# Fitting a small helical binder to PerR

How can a small protein grip a surface that mixes positive charges with tyrosine rings, small side chains and exposed backbone? Every polar group it covers gives up water and needs a new partner, while every nonpolar group needs a close fit. That is the problem at this site on PerR, the peroxide-responsive repressor from Clostridium.

Target sequence: MRKLEYIENAKAKLKAKGYKVTSSRTKILNAICGSKKHITADEIYKKLKEKNIGVTTVYRNVSLFEKIGILKEIYVSDKRYYELEGTGKYKIHIHTKCVRCNKVMDLDDKYIKDNLNSFMKSIEKSDCVSVQGVSIILSVLCDKCKT

Starting binder, 86 residues: MTEKEMERALEIARELLESGMSRRDVAEALASKYGEDVQIYLAQIAAEGYMEESGIESEEDLTEEDEKEIDELYFRKVEEILKELQ

Co-folded model of the target and the binder:
Amino acid sequence: MRKLEYIENAKAKLKAKGYKVTSSRTKILNAICGSKKHITADEIYKKLKEKNIGVTTVYRNVSLFEKIGILKEIYVSDKRYYELEGTGKYKIHIHTKCVRCNKVMDLDDKYIKDNLNSFMKSIEKSDCVSVQGVSIILSVLCDKCKT
Amino acid sequence: MTEKEMERALEIARELLESGMSRRDVAEALASKYGEDVQIYLAQIAAEGYMEESGIESEEDLTEEDEKEIDELYFRKVEEILKELQ
């Protein structure tokens, strides 16, 4: 999905929930969309402190974005990360976490996600349910730690 | 971070201090585990306190000057928490 399209969808969610689309909220959204997939609220603030946006403004709006479904919260060890809410038919999020060094990485393989989509369709057909999202965290040994 | 989670964090800090850890090491341990959650919680508390004192009913009505004042309250509270944990 294009960055601009995602930002416009996020703005629409804000409006639908009764929130203003402020300059600060737009700058925060742009910072998130221009970032690595896993980002902390502090990292978002650091990207924005040259733009005269306060730390509490960032923290409060990141929390709001998670609450209304613009961001998804992910805990790895004791650290809270955020990522953009998925936009595929099924919101599939796949992460690996190294059990030795706690490094978190995305598994963004198209074939794996396509297979999971097919699996989710089979579940919906078999159990007469509507899958709304999928979150997978794999405990692994990363290349550094497996040697 | 809820009030219950804050109470648990303080209980853990007390136990670590009683085990012989320095206040600095305890503060680093808690910041590593609860750091961003505590900061998000304190940012929310600072905003709520400021709004109550200022008679502002909605965060949607905060001005840039209001947000600067809230930042000042937040930093002061963070400093107080870190001093209590040392």

All structures and binding outcomes here are computed predictions, and none comes from an experiment. Each variant is made from the best design so far, called the reference, and compared with it. Mutations are always in the binder, and target residues are marked as PerR's.

## Helices 3 and 4 and the loop between them

In which direction do Q39V, E67L and D71S together push binding?

Prediction: Sharply downward, with no reliable placement of the binder. In the reference, Q39 hydrogen-bonds to PerR's Y59, E67 to its T57, and D71 to its V55 and T56 backbone. Valine and leucine side chains cannot make such bonds, and serine may be too short, but their separate effects are unknown.

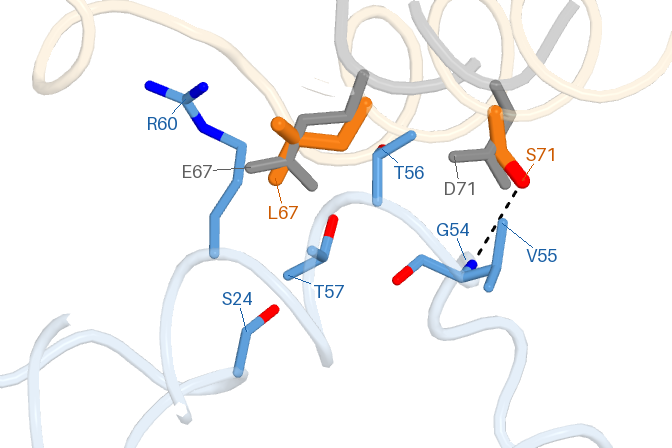
D71S and E67L near PerR's V55, T56 and T57, with old side chains gray, new ones orange and target residues blue. The close-ups each come from a single predicted structure, whose polar contacts are dashed; the text follows the consensus of the predictions, so the two can differ.

Would you expect Q39I to push affinity up or down?

Prediction: Up, and this variant becomes the reference. Isoleucine gives up the hydrogen bond to PerR's Y59 but still rests against it, suggesting that nonpolar contact is enough here. Nearby, binder E36 leaves PerR's A41 and D42 for its Y59 and a salt bridge with its R80.

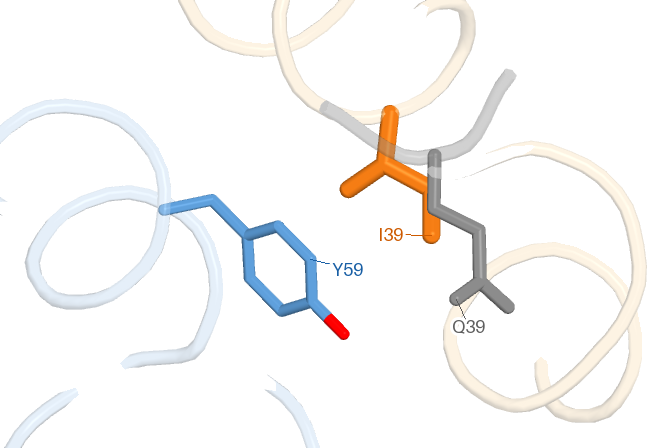
Q39I beside PerR's Y59.

Does the variant with E36Q, D37Q and D61E outperform the reference at binding?

Prediction: No, it underperforms. Both glutamines still touch the target, but neither can keep a salt bridge with PerR's R80. E61, though still acidic, loses the bridge to PerR's K20. Lost charge pairing is a likely cause.

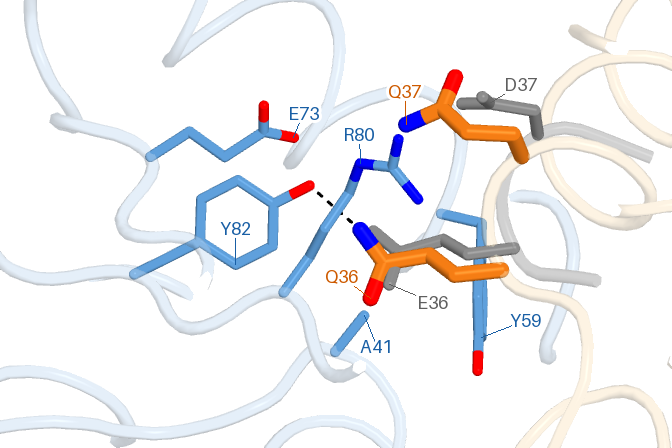
E36Q and D37Q near PerR's A41, Y59, R80 and Y82.

Will the target be bound less tightly after I40M, Q44N and A47L?

Prediction: Yes, less tightly. M40 still meets PerR's Y59 and S63, and L47 its R60, while the shorter N44 loses only a glancing contact. However, binder A43 parts from PerR's R60, and E67 loses its hydrogen bond to PerR's T57. The new shapes may disturb how the helices sit.

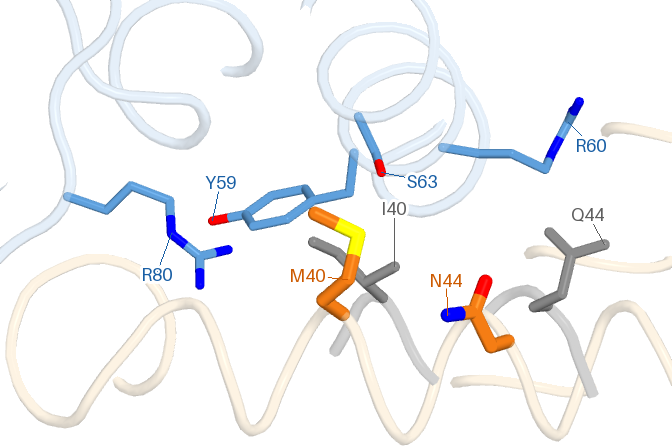
I40M and Q44N near PerR's Y59, R60 and S63.

Are E60Q and Y74R a gain-of-affinity pair?

Prediction: No, they greatly reduce affinity, and no convincing complex emerges. E60 normally pairs with PerR's R25 and hydrogen-bonds to its K20, while Y74 covers its V55 and T56. Removing an acid and replacing a ring with a positive charge probably suits this basic surface poorly.

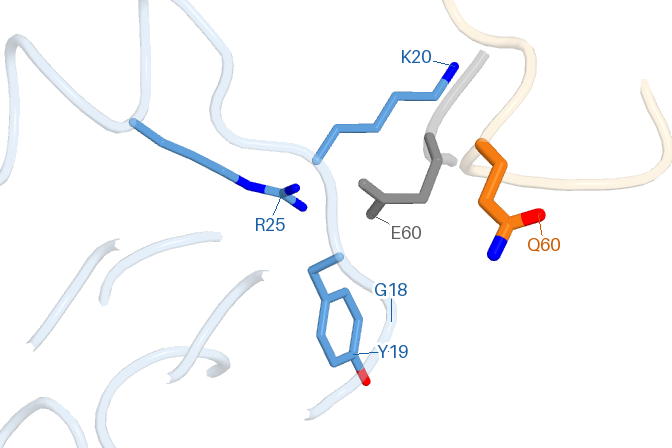
E60Q near PerR's Y19, K20 and R25, with the variant laid onto the earlier design's pose.

Which way do E59K and D61E move binding?

Prediction: Steeply downward. The salt bridges from E59 to PerR's R60 and from D61 to its K20 give way to contacts with its Y19 and T22, respectively. Binder E60 also loses part of its hold. Repulsion between the new lysine and the target's arginine could be displacing the loop.

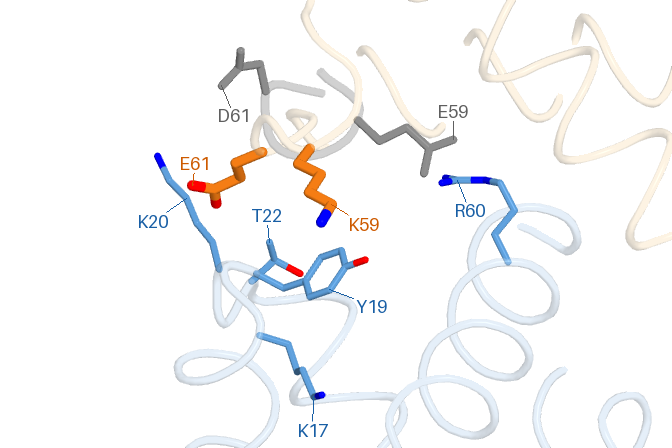
D61E and E59K near PerR's Y19, K20, T22 and R60.

What is your guess for A47S, E59L and I70S: affinity up or down?

Prediction: Far down, and the binder's position becomes uncertain. In the reference, A47 lies against PerR's R60, E59 pairs with that arginine's charge, and I70 touches PerR's T56. The serines offer less nonpolar surface and leucine offers no charge, so any of them could contribute.

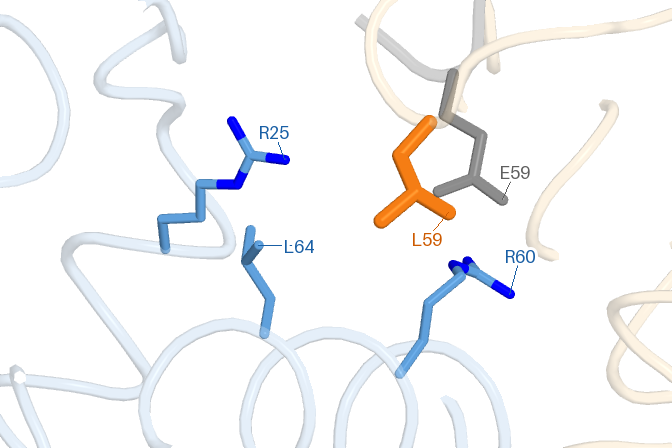
E59L near PerR's R25, R60 and L64.

## Around PerR's Y45, V55 and Y59

Does the variant with A31I and D37G bind better than the reference?

Prediction: Yes, far better, and it becomes the reference. Where A31 offers a backbone hydrogen bond to PerR's Y59, I31 nestles against its Y45, V55 and Y59. Binder E28 also gains a hydrogen bond to PerR's Y45. G37 gives up the salt bridge to PerR's R80. Filling the nonpolar patch plausibly outweighs that loss, although neither mutation is tested alone.

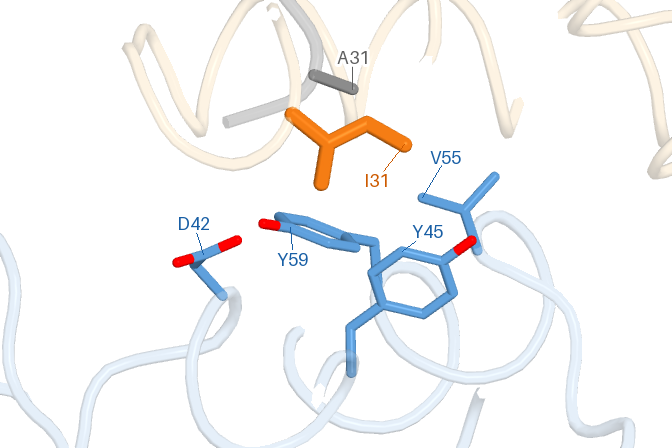
A31I among PerR's Y45, V55 and Y59.

Will I40T loosen the hold on the target?

Prediction: No, the hold is about equally tight, and the reference stays. The smaller threonine only grazes PerR's Y59 and S63, which isoleucine presses against. Binder E36 loses its salt bridge to PerR's R80 as E67 gains one to its R60, perhaps an even trade.

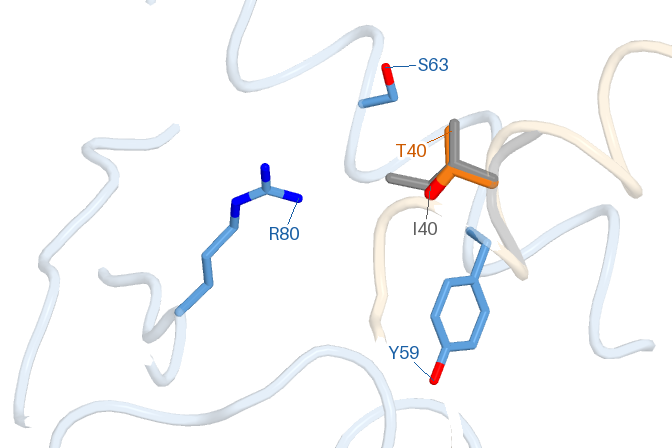
I40T near PerR's Y59, S63 and R80.

Is D71E a gain-of-affinity mutation?

Prediction: No, it reduces affinity sharply. Aspartate hydrogen-bonds to the backbone of PerR's V55 and T56, and to that threonine's side chain. This is the start of a helix, where exposed backbone NH groups welcome an acid. Glutamate, one carbon longer, keeps the bond to the valine but loses those to the threonine, which may explain the drop in this setting.

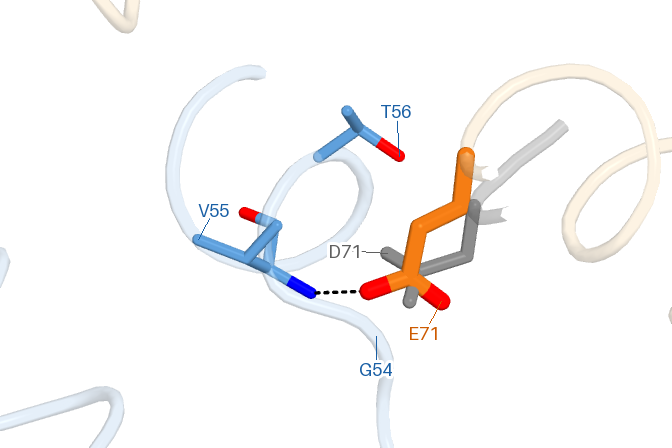
D71E beside PerR's G54, V55 and T56.

In which direction do Y34S, I40T and D71E together push binding?

Prediction: Upward, and all three enter the reference. Position 34 has no lasting target contact before or after, T40 again touches only lightly, and E71 again lacks the bonds to PerR's T56. The contacts do not explain the gain. Since I40T alone changes little and D71E alone fares much worse, a mutation's effect may depend on its companions, and Y34S cannot simply take the credit.

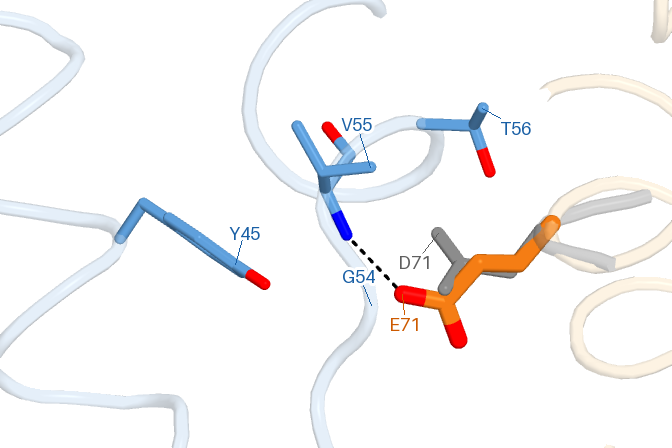
D71E near PerR's Y45, G54, V55 and T56.

Do you think E64A and F75D raise or lower affinity?

Prediction: They lower it greatly. E64 only brushes PerR's S23, whereas F75 rests on its V55, and neither replacement keeps contact. Binder I31 also leaves PerR's Y45 and V55. Although E71 gains hydrogen bonds to PerR's T56, these apparently cannot offset the lost nonpolar cover.

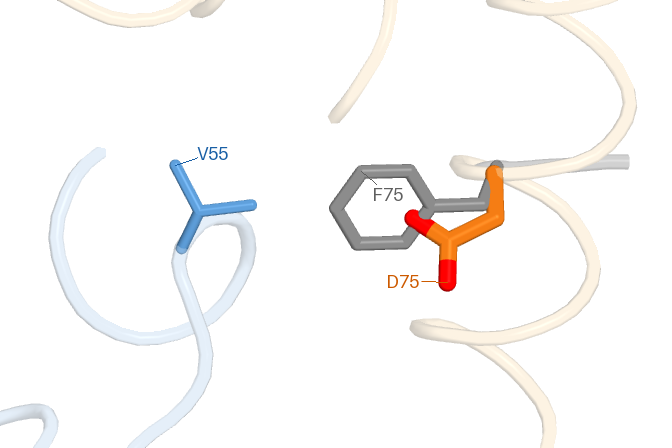
F75D beside PerR's V55.

Does the E28R variant outperform the reference at binding?

Prediction: No, it falls far short. E28 hydrogen-bonds to PerR's Y45 and forms a salt bridge with its K49. Arginine does neither and may be repelled by the lysine. Binder I31, E36 and I70 lose contacts too.

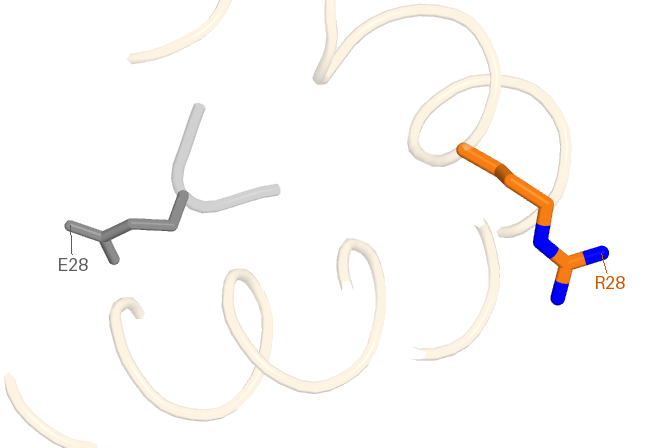
E28R, with the old binder laid onto the new pose and no target residue close enough to draw.

Will the target be bound less tightly after E28G?

Prediction: Yes, much less tightly. Glycine also loses the links to PerR's Y45 and K49, while other contacts hold. Repulsion therefore cannot explain both results at this position. The glutamate's own interactions seem to matter, though glycine may also destabilize helix 2.

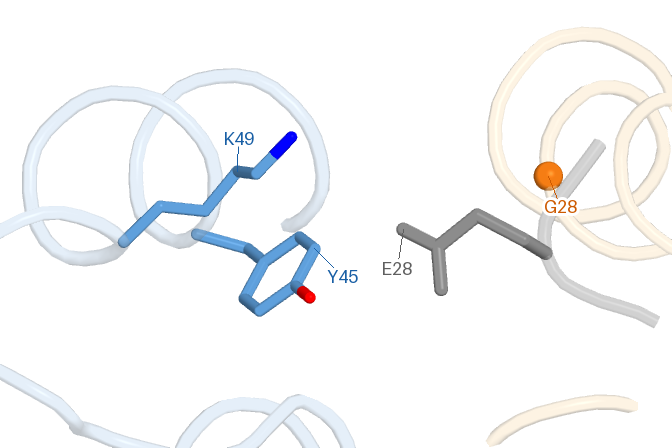
E28G near PerR's Y45 and K49.

Does E71R bring a gain in affinity?

Prediction: No, a large loss, with no dependable binding arrangement. E71 lies against PerR's G54 and accepts a hydrogen bond from its V55 backbone. Arginine's side chain is a positively charged donor, probably a poor match for the start of a helix.

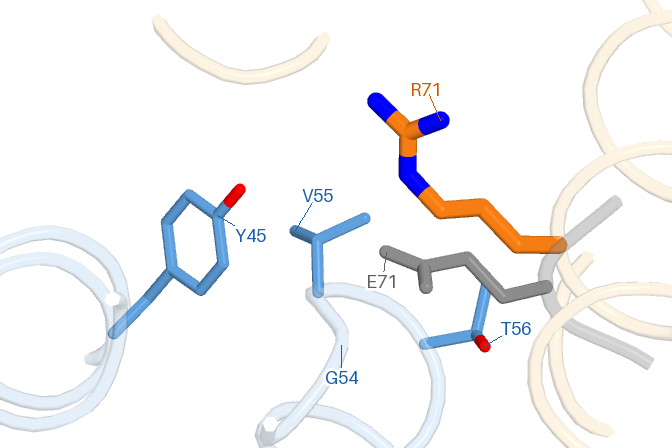
E71R near PerR's G54, V55 and T56.

## Across the face, from PerR's strand to its helices

Which way do E36K and E60L move binding?

Prediction: Downward. K36 retains most of the glutamate's contacts, including the hydrogen bond to PerR's Y82, but puts a positive charge beside its R80. L60 still touches PerR's Y19 but loses the hydrogen bonds with its K20 and the salt bridge to its R25. Either change could be responsible.

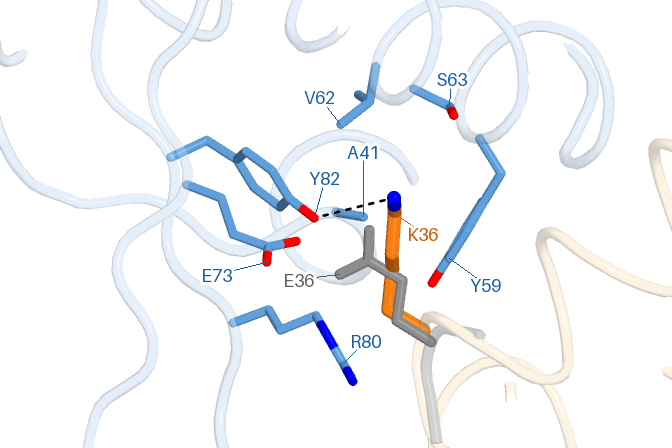
E36K near PerR's Y59, R80 and Y82.

Would you expect E36K, E64S and E67M to send affinity up or down?

Prediction: Far down, and the binder cannot be placed with confidence. Besides the charge reversal at position 36 and the change to the lightly engaged E64, this removes the acid that links position 67 to PerR's T57 and R60. Shedding so much negative charge probably weakens attraction to the site.

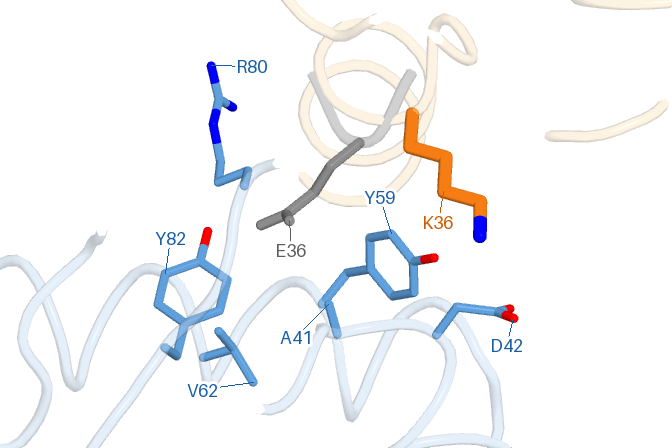
E36K near PerR's A41, D42, R80 and Y82.

Does the variant with I31L and L62I bind better than the reference?

Prediction: No, far worse. Position 62 skims PerR's R60 either way, but L31 loses isoleucine's contacts with PerR's Y45, V55 and Y59, and binder E28 loses its hydrogen bond. Leucine and isoleucine differ only in branching, so shape appears to matter as well as nonpolar character.

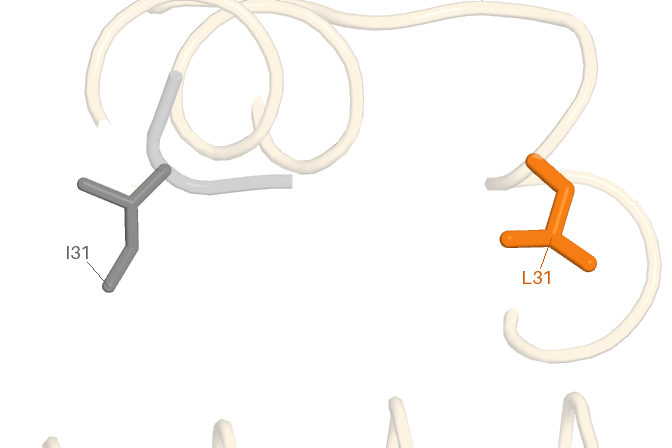
I31L, with the old binder laid onto the new pose and no target residue close enough to draw.

Will T40W and E71Y loosen the hold on the target?

Prediction: Yes, greatly. Tryptophan reaches well beyond threonine, touching PerR's Y59, V62, S63, R80 and Y82, but binder E36 loses its contacts with PerR's A41 and Y82, perhaps through crowding. Y71 trades the bond to PerR's V55 backbone for one to its Y45. Bulky rings may displace more useful interactions than they add.

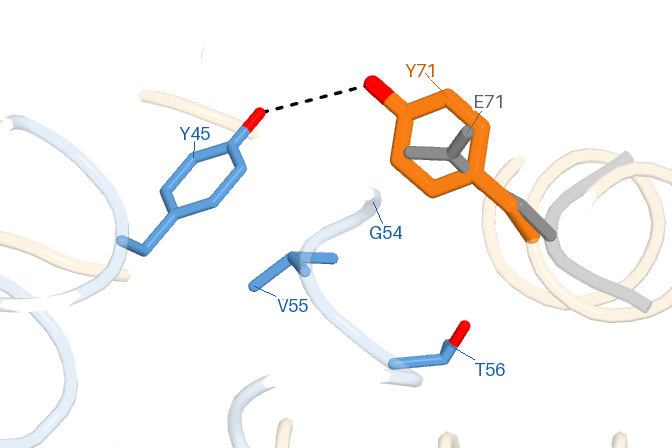
E71Y near PerR's Y45, G54 and V55.

## The whole interface

The best design carries A31I, Y34S, D37G, Q39I, I40T and D71E. It is predicted to bind far better than the starting binder, and its interface is modelled with confidence.

Final sequence: MTEKEMERALEIARELLESGMSRRDVAEALISKSGEGVITYLAQIAAEGYMEESGIESEEDLTEEDEKEIEELYFRKVEEILKELQ

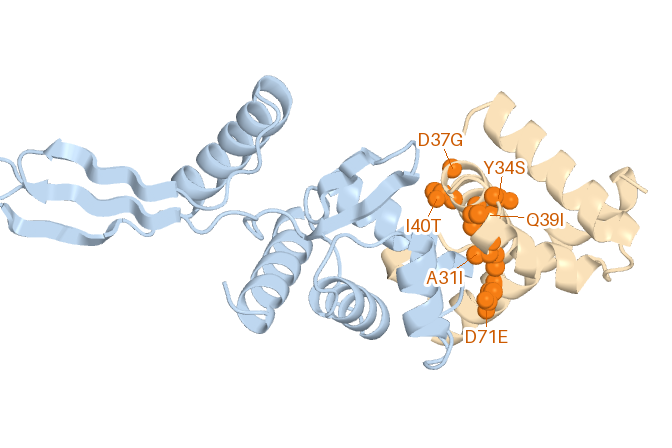
The final complex, with PerR pale blue, the binder pale orange and side chains that differ from the start as orange spheres.

The predictions favor a closely fitted nonpolar center. Isoleucine at binder position 31 meets PerR's Y45, V55 and Y59, and another at 39 rests on its Y59. Binder I70, Y74 and F75 cover PerR's V55 and T56, while the small A43 and A47 lie against its R60.

Around that center, they favor acids. Binder E28 faces PerR's Y45 and K49, E36 its R80 and Y82, E59 and E67 its R60, and E60 its K20 and R25. Position 71 suits an acid that accepts a hydrogen bond from the target's backbone, with the preferred length depending on the rest of the binder.

The changes to avoid, on this computed evidence, are neutralizing or reversing those acids, putting charge into the nonpolar center, and adding bulk or altering branching where side chains already fit. The case is most direct at positions 28 and 71, where single mutations isolate the effect, while most of the others rest on mutations made together.